# Recognition of an Opitutaceae toxin by a nanobody

A tyrosine near the amino terminus of a toxin from unclassified Opitutaceae offers a binder two things at once: an aromatic ring to lean on and a strand backbone to pair with. Beside it, helices present leucines and acidic side chains.

Target sequence, possibly one domain of the toxin: MSRYHLTPVALADATSIQDYIAQDSPGAAVRWLDALEQLLSRLAENPQMGRPREELRPRLRSIPLGRYVVFYRESKRGVEIIRVLHSARDIQTLFSRS

Starting nanobody (VHH): QVQLVESGGGLVQAGGSLRLSCAASGSNAIFYRSGWYRQAPGKQRELVAAIDLDGDIKYADSVKGRFTLSRDNAKNTVYLQMNSLKPEDTAVYYCNVRTLRTYWGQGTQVTVSS

Predicted complex (target, then binder):
């Protein structure tokens, strides 16, 4: 059974986004979380949906969700969600290595 | 969306046993935490038992040694085996799971008569 899970950092990302949206509209925060869960469920069933992002990390993929981008990898039993970030963030800096 | 179906509650005499089940459907999320809470009339809802992603189980002190939580990942189901039941175990028992958010079952009544 194909499943999804979020890394601790990705779970914190999603929580922060939910909290941010809820400051202005608790209803919008709920709808955003619903949309995220539906997307993650689809990714688990079809891990190749997202765009390859090898330039950031090996085997990393991304897929948009509104103003946000979900970063993930295929895992043994589905997908692992690595980050959930606002699209305006400097993605290359966030994934860079020295 | 996670949907939780609880079963196994009922009326039992003190010293008896019941087994509660909670089957989750409607989601392919891996559950970070699954378990049972209970609420007796006039009291706050309290943790009974919970299992985390790593398989670590926590029990309320009042149920240790009498209750056993188990998980069947293939069936997306958690079980609470309740032995040596006491009248103070009388409560509505709620299934609880954690994904991106917390989901609650509708509750199942457990009544332990003396």
């Amino acid at each position: 059974m194909s499943r999804y899970h979020l890394t601790p950092v990705a779970l914190a990302d999603a929580t922060s986004i939910q909290d941010y949206i809820a400051q202005d509209s608790p209803g919008a925060a709920v709808r955003w979380l619903d949309a995220l869960e539906q997307l993650l469920s689809r990714l688990a069933e079809n891990p190749q949906m997202g765009r390859p992002r090898e330039e950031l990390r090996p085997r990393l993929r991304s897929i948009p969700l509104g103003r946000y981008v979900v970063f993930y990898r295929e895992s043994k039993r589905g997908v692992e969600i690595i980050r959930v970030l606002h699209s305006a963030r400097d993605i290359q800096t966030l994934f860079s290595r020295s | 969306q996670v949907q939780l179906v609880e079963s196994g509650g009922g009326l039992v005499q003190a010293g008896g046993s019941l087994r509660l089940s909670c089957a989750a459907s409607g989601s392919n999320a891996i559950f970070y935490r699954s378990g049972w809470y209970r609420q007796a009339p006039g009291k706050q809802r309290e943790l009974v038992a919970a299992i985390d992603l790593d398989g670590d189980i926590k029990y309320a002190d009042s149920v240790k040694g009498r209750f056993t939580l188990s998980r069947d990942n293939a069936k997306n189901t958690v079980y609470l085996q309740m032995n040596s039941l006491k009248p103070e175990d009388t409560a509505v028992y709620y299934c609880n799971v954690r994904t991106l958010r917390t989901y609650w079952g509708q509750g199942t009544q457990v009544t332990v008569s003396s």

All structures here are computed rather than measured, and each change in binding reflects how a structure prediction model rates that variant's interface. Numbering is sequential along each chain and follows no antibody scheme.

At the start, the nanobody's CDR1 loop lies along the strand carrying toxin Tyr4, while CDR3 meets the helix carrying toxin Leu33, Asp34 and Glu37. Each round makes substitutions in the incumbent, the best nanobody so far.

## Round 1: Ile30Ser + Arg101Leu

Binder Ile30 rests on toxin Arg3, Tyr4 and His5 and pairs its backbone with Tyr4. Binder Arg101 lies against toxin Leu33 and forms salt bridges with Asp34 and Glu37.

The calculation strongly disfavors the variant, which cannot be placed reliably on the toxin. Losing both packing bulk and a complementary charge is a plausible cause.

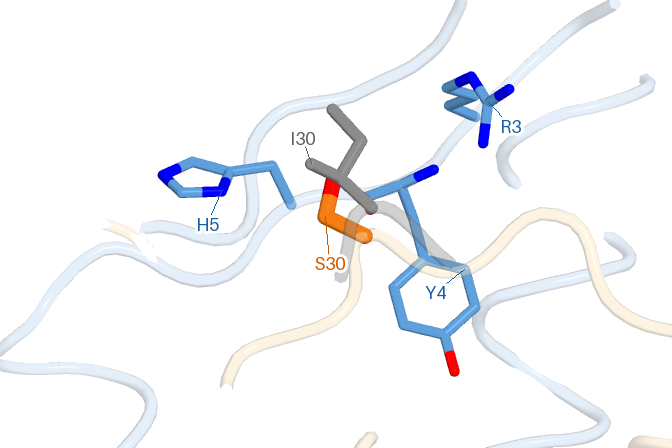
Ile30Ser beside toxin Arg3, Tyr4 and His5, with the old side chain gray, the new one orange and toxin residues blue. In every panel, a dashed line is a polar contact in that particular model; the text goes by what most predictions agree on, which may be fewer bonds.

## Round 2: Ile30Glu + Tyr32Lys

Both binder positions face the toxin strand, where Ile30 covers Arg3 through His5 and Tyr32 hydrogen-bonds to the backbone of toxin Leu6.

Predicted affinity is lower. Glu30 gains a salt bridge to toxin Arg77 and keeps its backbone pairing, but stops packing against Tyr4. Lys32 reaches toxin Leu11 and gives up the Leu6 bond. The new ion pair apparently does not repay these losses.

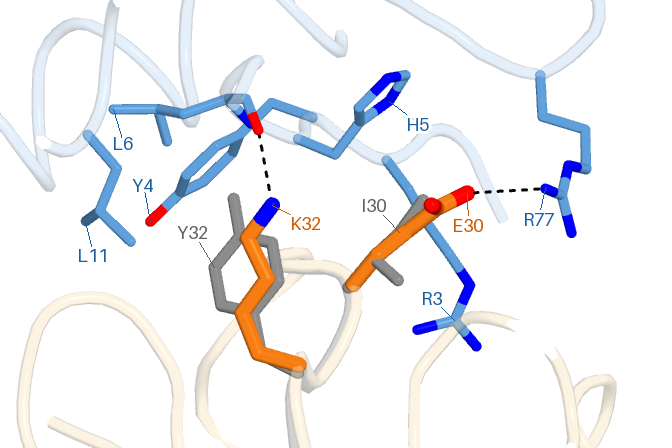
Ile30Glu + Tyr32Lys with toxin Arg3 through Leu6, Leu11 and Arg77.

## Round 3: Tyr32Gln + Thr99Ser

Binder Tyr32 bonds to the backbone of toxin Leu6, while Thr99 only grazes toxin Glu37.

Computed binding goes up, and this variant becomes the incumbent. Gln32 keeps the hydrogen bond and adds packing against toxin Leu11, while Ser99 stays peripheral. Elsewhere, binder Leu53 meets toxin His5, and binder Asn73 gains a backbone hydrogen bond with toxin Arg3. Adding contacts while preserving the Leu6 bond may explain the gain, though neither substitution is tested alone.

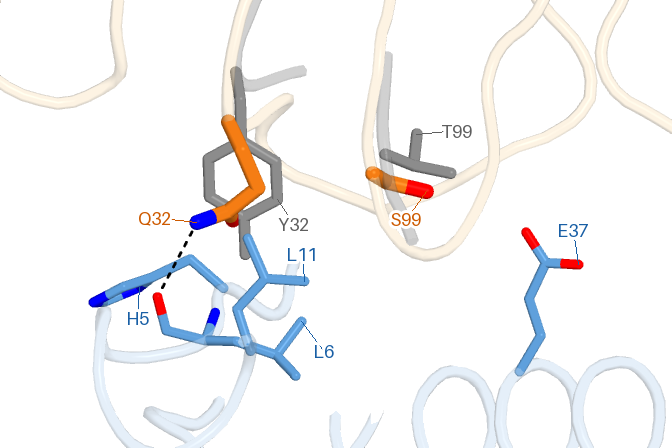
Tyr32Gln + Thr99Ser with toxin His5, Leu6, Leu11 and Glu37.

## Round 4: Gln32Leu + Arg98Gly

Binder Gln32 engages toxin Leu6 and Leu11, and Arg98 lightly brushes toxin Leu11 and Thr15.

The pair is predicted to destabilize the complex severely. Leu32 retains the Leu11 contact but has no polar group for the Leu6 backbone. Gly98 makes no lasting contact, and its flexibility may loosen CDR3.

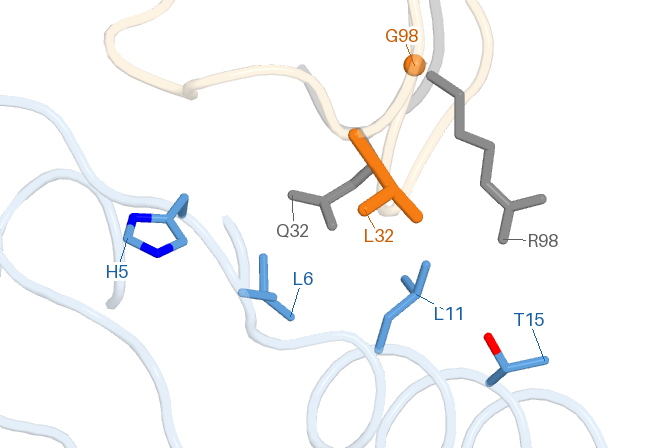
Gln32Leu + Arg98Gly with toxin Leu6, Leu11 and Thr15.

## Round 5: Gln32Phe + Arg98Gly

An aromatic ring now replaces the glutamine that touches toxin Leu6 and Leu11, and glycine again replaces the peripheral Arg98.

Predicted affinity is far lower. Phe32 touches Leu11 without bonding to Leu6, and binder Leu53 leaves toxin His5. This round and the previous one share both Gly98 and the missing hydrogen bond, so either could be responsible.

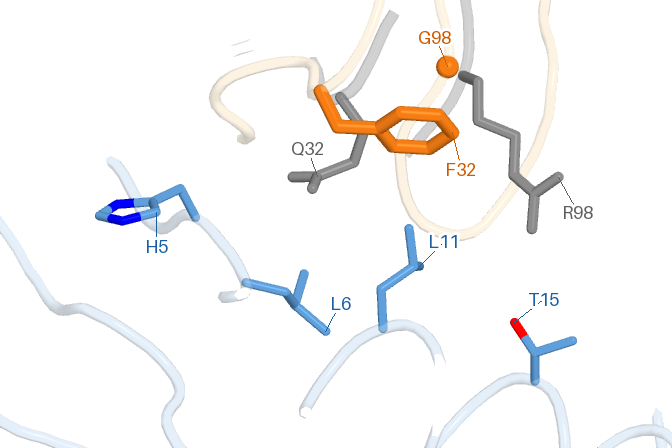
Gln32Phe + Arg98Gly with toxin His5, Leu6, Leu11 and Thr15.

## Round 6: Leu100Ile + Tyr103Phe

Binder Leu100 nestles among toxin Leu6, Leu36 and Glu37, and Tyr103 hydrogen-bonds to that same glutamate.

Computed binding is essentially unchanged, so the incumbent stays. Ile100 contacts toxin Leu6, Leu11, Ala14, Leu33 and Leu36, while Phe103 has no stable partner. Either the tyrosine's bond matters little or the broader nonpolar packing offsets its loss.

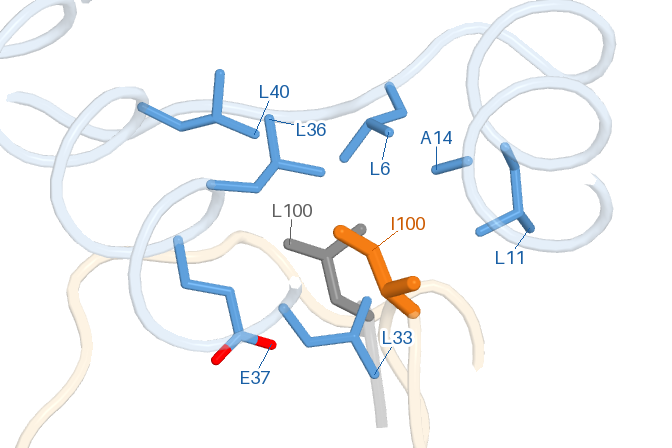
Leu100Ile among toxin Leu6, Leu11, Ala14, Leu33 and Leu36.

## Round 7: Ile30Val + Tyr103Asp

In the incumbent, Ile30 lies against toxin Arg3 and His5 and pairs with the Tyr4 backbone. Binder Tyr103 bonds to toxin Glu37.

Computed binding falls steeply, and no dependable bound arrangement emerges. Asp103 may be repelled by Glu37, and the shorter valine may cover the strand less well, but there are no contacts to confirm either idea.

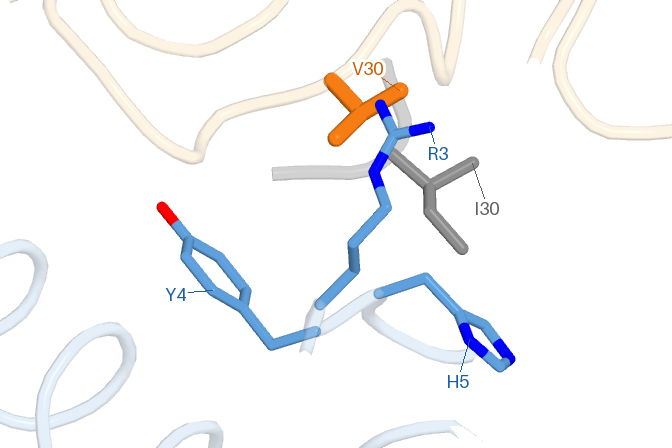
Ile30Val, laid onto the earlier design's pose, with toxin Arg3, Tyr4 and His5.

## Round 8: Leu100Ile + Arg101Leu

Binder Leu100 touches toxin Leu6, Leu36 and Glu37. Its neighbor Arg101 rests on toxin Leu33 and bridges Asp34 and Glu37.

This combination is heavily disfavored by the calculation. Both new side chains find toxin leucines, but the salt bridges vanish. Binder Gln1 and Ser99 hydrogen-bond to the two acids instead. Since Ile100 appears without a net penalty in round 6, the lost arginine is the likelier cause.

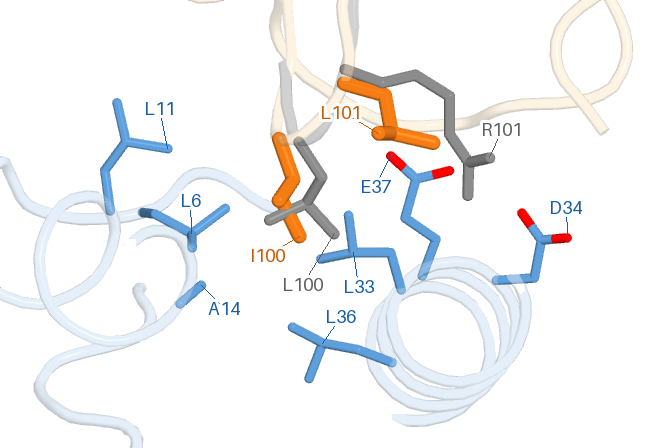
Leu100Ile + Arg101Leu with toxin Leu6, Leu33, Asp34, Leu36 and Glu37.

## Round 9: Ala29Gly + Arg101Lys

Binder Ala29 sits against toxin Tyr4 and makes a backbone hydrogen bond with Arg3. Binder Arg101 pairs with both toxin Asp34 and Glu37.

Predicted affinity drops sharply. Gly29 scarcely meets the strand, and Lys101 keeps toxin Leu33 and Asp34 but misses Glu37. Arginine's broad guanidinium group probably spans two carboxylates better than lysine's single amine, although the glycine may share the blame.

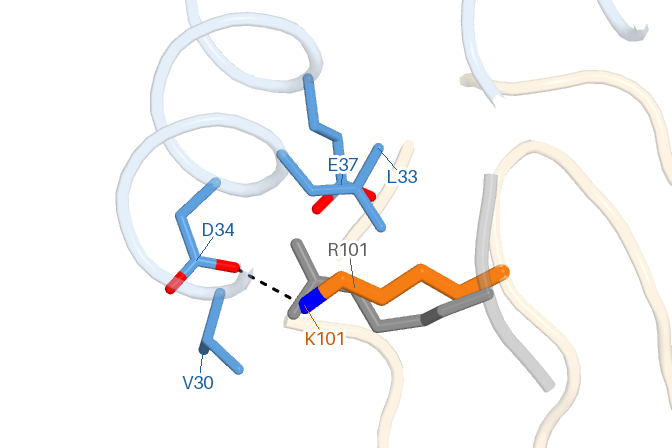
Arg101Lys with toxin Val30, Leu33, Asp34 and Glu37.

## Round 10: Asn28Ile + Ala29Trp

Binder Asn28 hydrogen-bonds to the backbones of toxin Ser2, Tyr4 and Ser41, and to the Ser41 side chain. Binder Ala29 leans on toxin Tyr4.

The calculation disfavors the pair by a wide margin and yields no trustworthy pose. Isoleucine cannot reproduce the amide's hydrogen bonds, and tryptophan may add crowding.

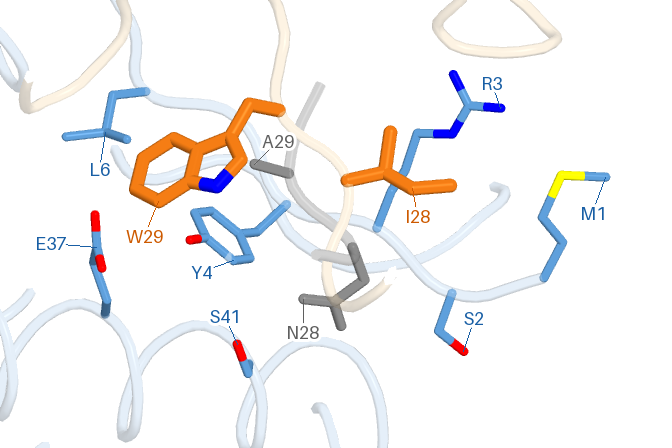
Asn28Ile + Ala29Trp with toxin Ser2, Arg3, Tyr4 and Ser41.

## Round 11: Leu100Ala + Arg101Thr

Between them, binder Leu100 and Arg101 cover toxin Leu6, Leu33 and Leu36 and engage Asp34 and Glu37.

Computed binding goes far down, leaving the nanobody's placement uncertain. Two short, neutral side chains presumably can neither fill the nonpolar patch nor complement the acids.

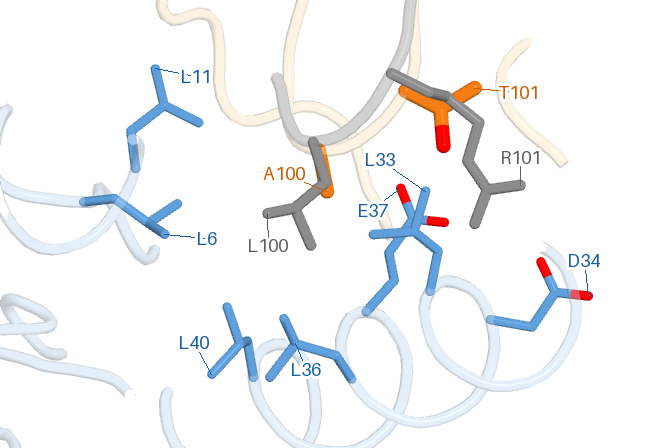
Leu100Ala + Arg101Thr, laid onto the earlier design's pose, with toxin Leu6, Leu33, Asp34, Leu36 and Glu37.

## Round 12: Ser99Gln + Arg101Asn

Binder Ser99 only skims toxin Leu11 and Glu37, whereas Arg101 holds salt bridges to toxin Asp34 and Glu37.

The substitutions are predicted to destabilize the complex greatly. Gln99 and Asn101 make only glancing contacts, and binder Leu100 slips off toxin Leu6. Polarity without arginine's reach and charge seems insufficient here.

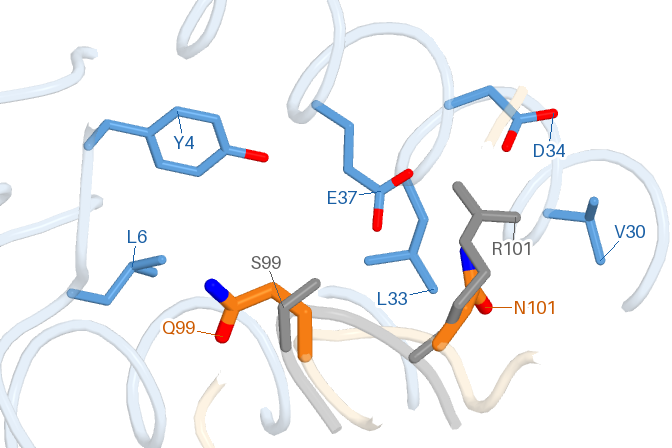
Ser99Gln + Arg101Asn with toxin Tyr4, Leu6, Leu33, Asp34 and Glu37.

## Round 13: Ala29Trp + Ile30Glu

Binder Ala29 and Ile30 together lie along toxin Arg3, Tyr4 and His5, each making a backbone hydrogen bond.

Predicted affinity is lower. Trp29 still touches toxin Tyr4 but loses the bond to Arg3, and Glu30 again pairs with toxin Arg77. Hydrogen bonds from binder Asn28 to toxin Ser2 and from binder Asn76 to toxin Arg3 also disappear, although Arg3 gains other framework contacts. The bulky indole may shift the loop along the strand.

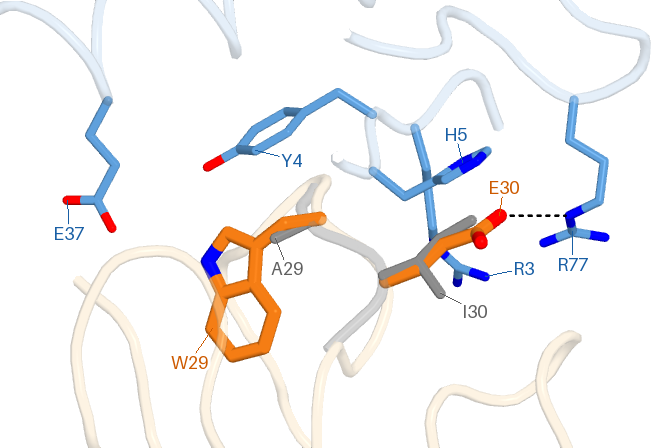
Ala29Trp + Ile30Glu with toxin Arg3, Tyr4, His5 and Arg77.

## Round 14: Asn28Trp + Ala29Gln

Binder Asn28 links toxin Ser2, Tyr4 and Ser41, and Ala29 contacts toxin Arg3 and Tyr4.

A large loss of computed binding follows. Trp28 spreads over toxin Met1, Tyr4, Ser41, Ala44 and Glu45, and Gln29 hydrogen-bonds to Tyr4. However, the bonds these positions made to Ser2, Arg3 and Ser41 are gone. Broad coverage seems a poor replacement for well-aimed hydrogen bonds.

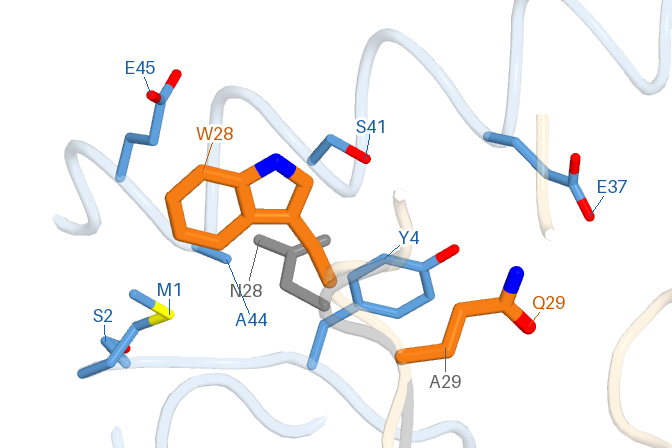
Asn28Trp + Ala29Gln with toxin Met1, Ser2, Tyr4, Ser41, Ala44 and Glu45.

## Round 15: Gln32Tyr + Arg101His

Binder Gln32, which touches toxin Leu6 and Leu11, reverts to tyrosine. Histidine replaces the arginine that bridges toxin Asp34 and Glu37.

The variant is strongly disfavored by the calculation. Tyr32 keeps both the Leu6 bond and the Leu11 contact, though binder Leu53 leaves toxin His5. His101 stays on toxin Leu33 but offers the acids only a hydrogen bond to Asp34. Histidine is short and mostly neutral, so the missing salt bridges are the likeliest cause.

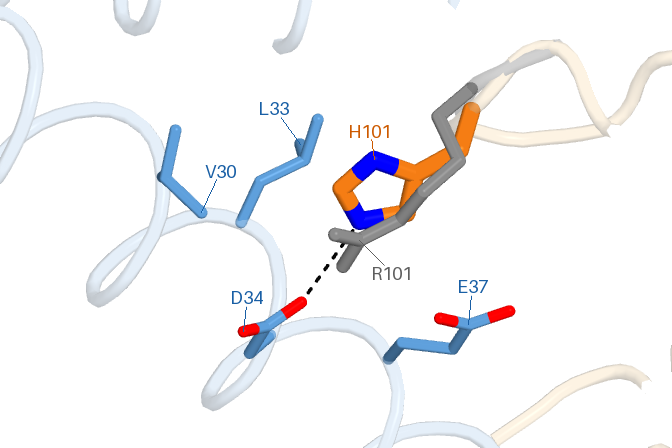
Arg101His with toxin Val30, Leu33, Asp34 and Glu37.

## Round 16: Ala29Val + Arg33Val

Binder Ala29 rests on toxin Tyr4 and has a backbone bond with Arg3. Binder Arg33 has no persistent contact with the toxin.

The pair is predicted to stabilize the complex and is carried forward in the new incumbent. Val29 keeps both of alanine's contacts, Val33 stays off the interface, and binder Leu53 gains a backbone hydrogen bond with toxin Arg77. Val29 may fit the tyrosine more snugly, or Val33 may help position the loops. The contacts do not settle which.

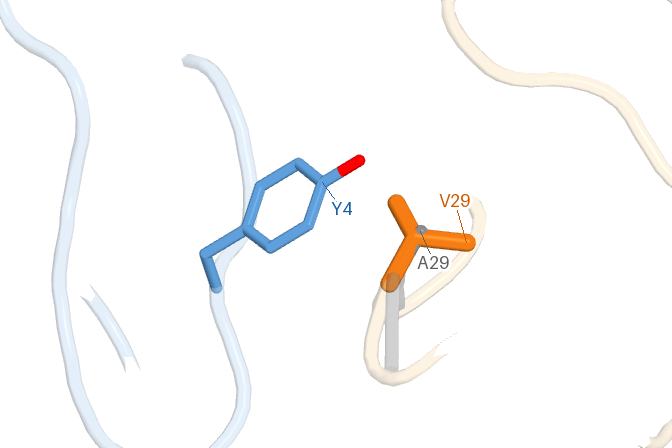
Ala29Val beside toxin Tyr4.

## Round 17: Asn28Gly + Leu100Met

Binder Asn28 bonds to toxin Ser2, Tyr4 and Ser41, while Leu100 now touches toxin Leu6, Leu33, Leu36 and Glu37.

Computed binding goes down, and the incumbent stands. Met100 extends its packing to toxin Leu11 and Ala14. Gly28 has backbone bonds with toxin Arg3 and Tyr4 but loses Ser2 and Ser41, and binder Leu53 loses its bond to toxin Arg77. The missing amide plausibly outweighs the added packing.

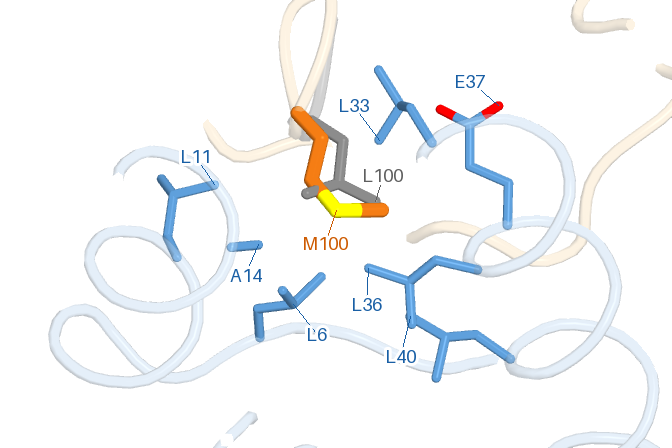
Leu100Met among toxin Leu6, Leu11, Ala14, Leu33, Leu36 and Glu37.

## The final design

The best design comes from round 16 and carries Ala29Val + Tyr32Gln + Arg33Val + Thr99Ser. Its predicted affinity is far higher than that of the starting nanobody, and its interface is modelled with confidence.

Final sequence: QVQLVESGGGLVQAGGSLRLSCAASGSNVIFQVSGWYRQAPGKQRELVAAIDLDGDIKYADSVKGRFTLSRDNAKNTVYLQMNSLKPEDTAVYYCNVRSLRTYWGQGTQVTVSS

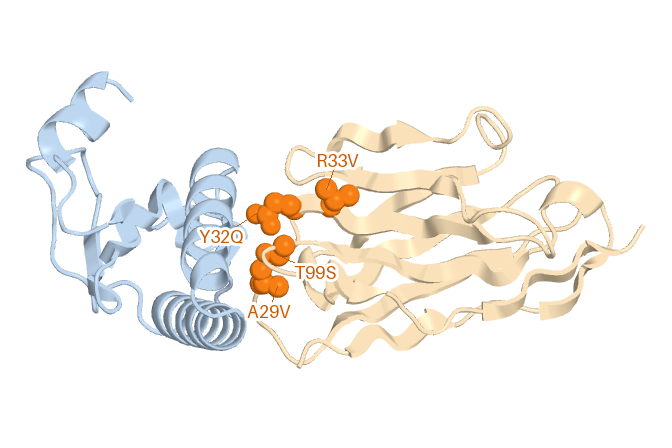
The final complex, with the toxin pale blue, the nanobody pale orange and the side chains that differ from the start as orange spheres.

## What this toxin wants from a binder

Because every substitution comes with a partner, preferences at single positions are inferences.

Along the toxin strand, the predictions favor backbone pairing with Tyr4, supported by compact side chains. Binder position 28 calls for asparagine, whose amide can link toxin Ser2 and Ser41. Positions 29 and 30 suit modest nonpolar residues, valine and isoleucine in the best design. Glutamine at 32 both bonds to the backbone of toxin Leu6 and touches Leu11.

On the helical face, the predictions favor leucine or isoleucine at binder position 100, set among the toxin's leucines. The most consistent preference is for arginine at 101, spanning toxin Asp34 and Glu37. Every variant without it, even the one with lysine, has far lower predicted affinity.

The calculations argue against replacing Asn28 or Arg101. They also disfavor variants with glycine or tryptophan at 29, polar residues at 30, purely nonpolar residues at 32, glycine at 98 or aspartate at 103. What they favor is added contact that leaves the CDR1 hydrogen bonds and the two CDR3 salt bridges intact.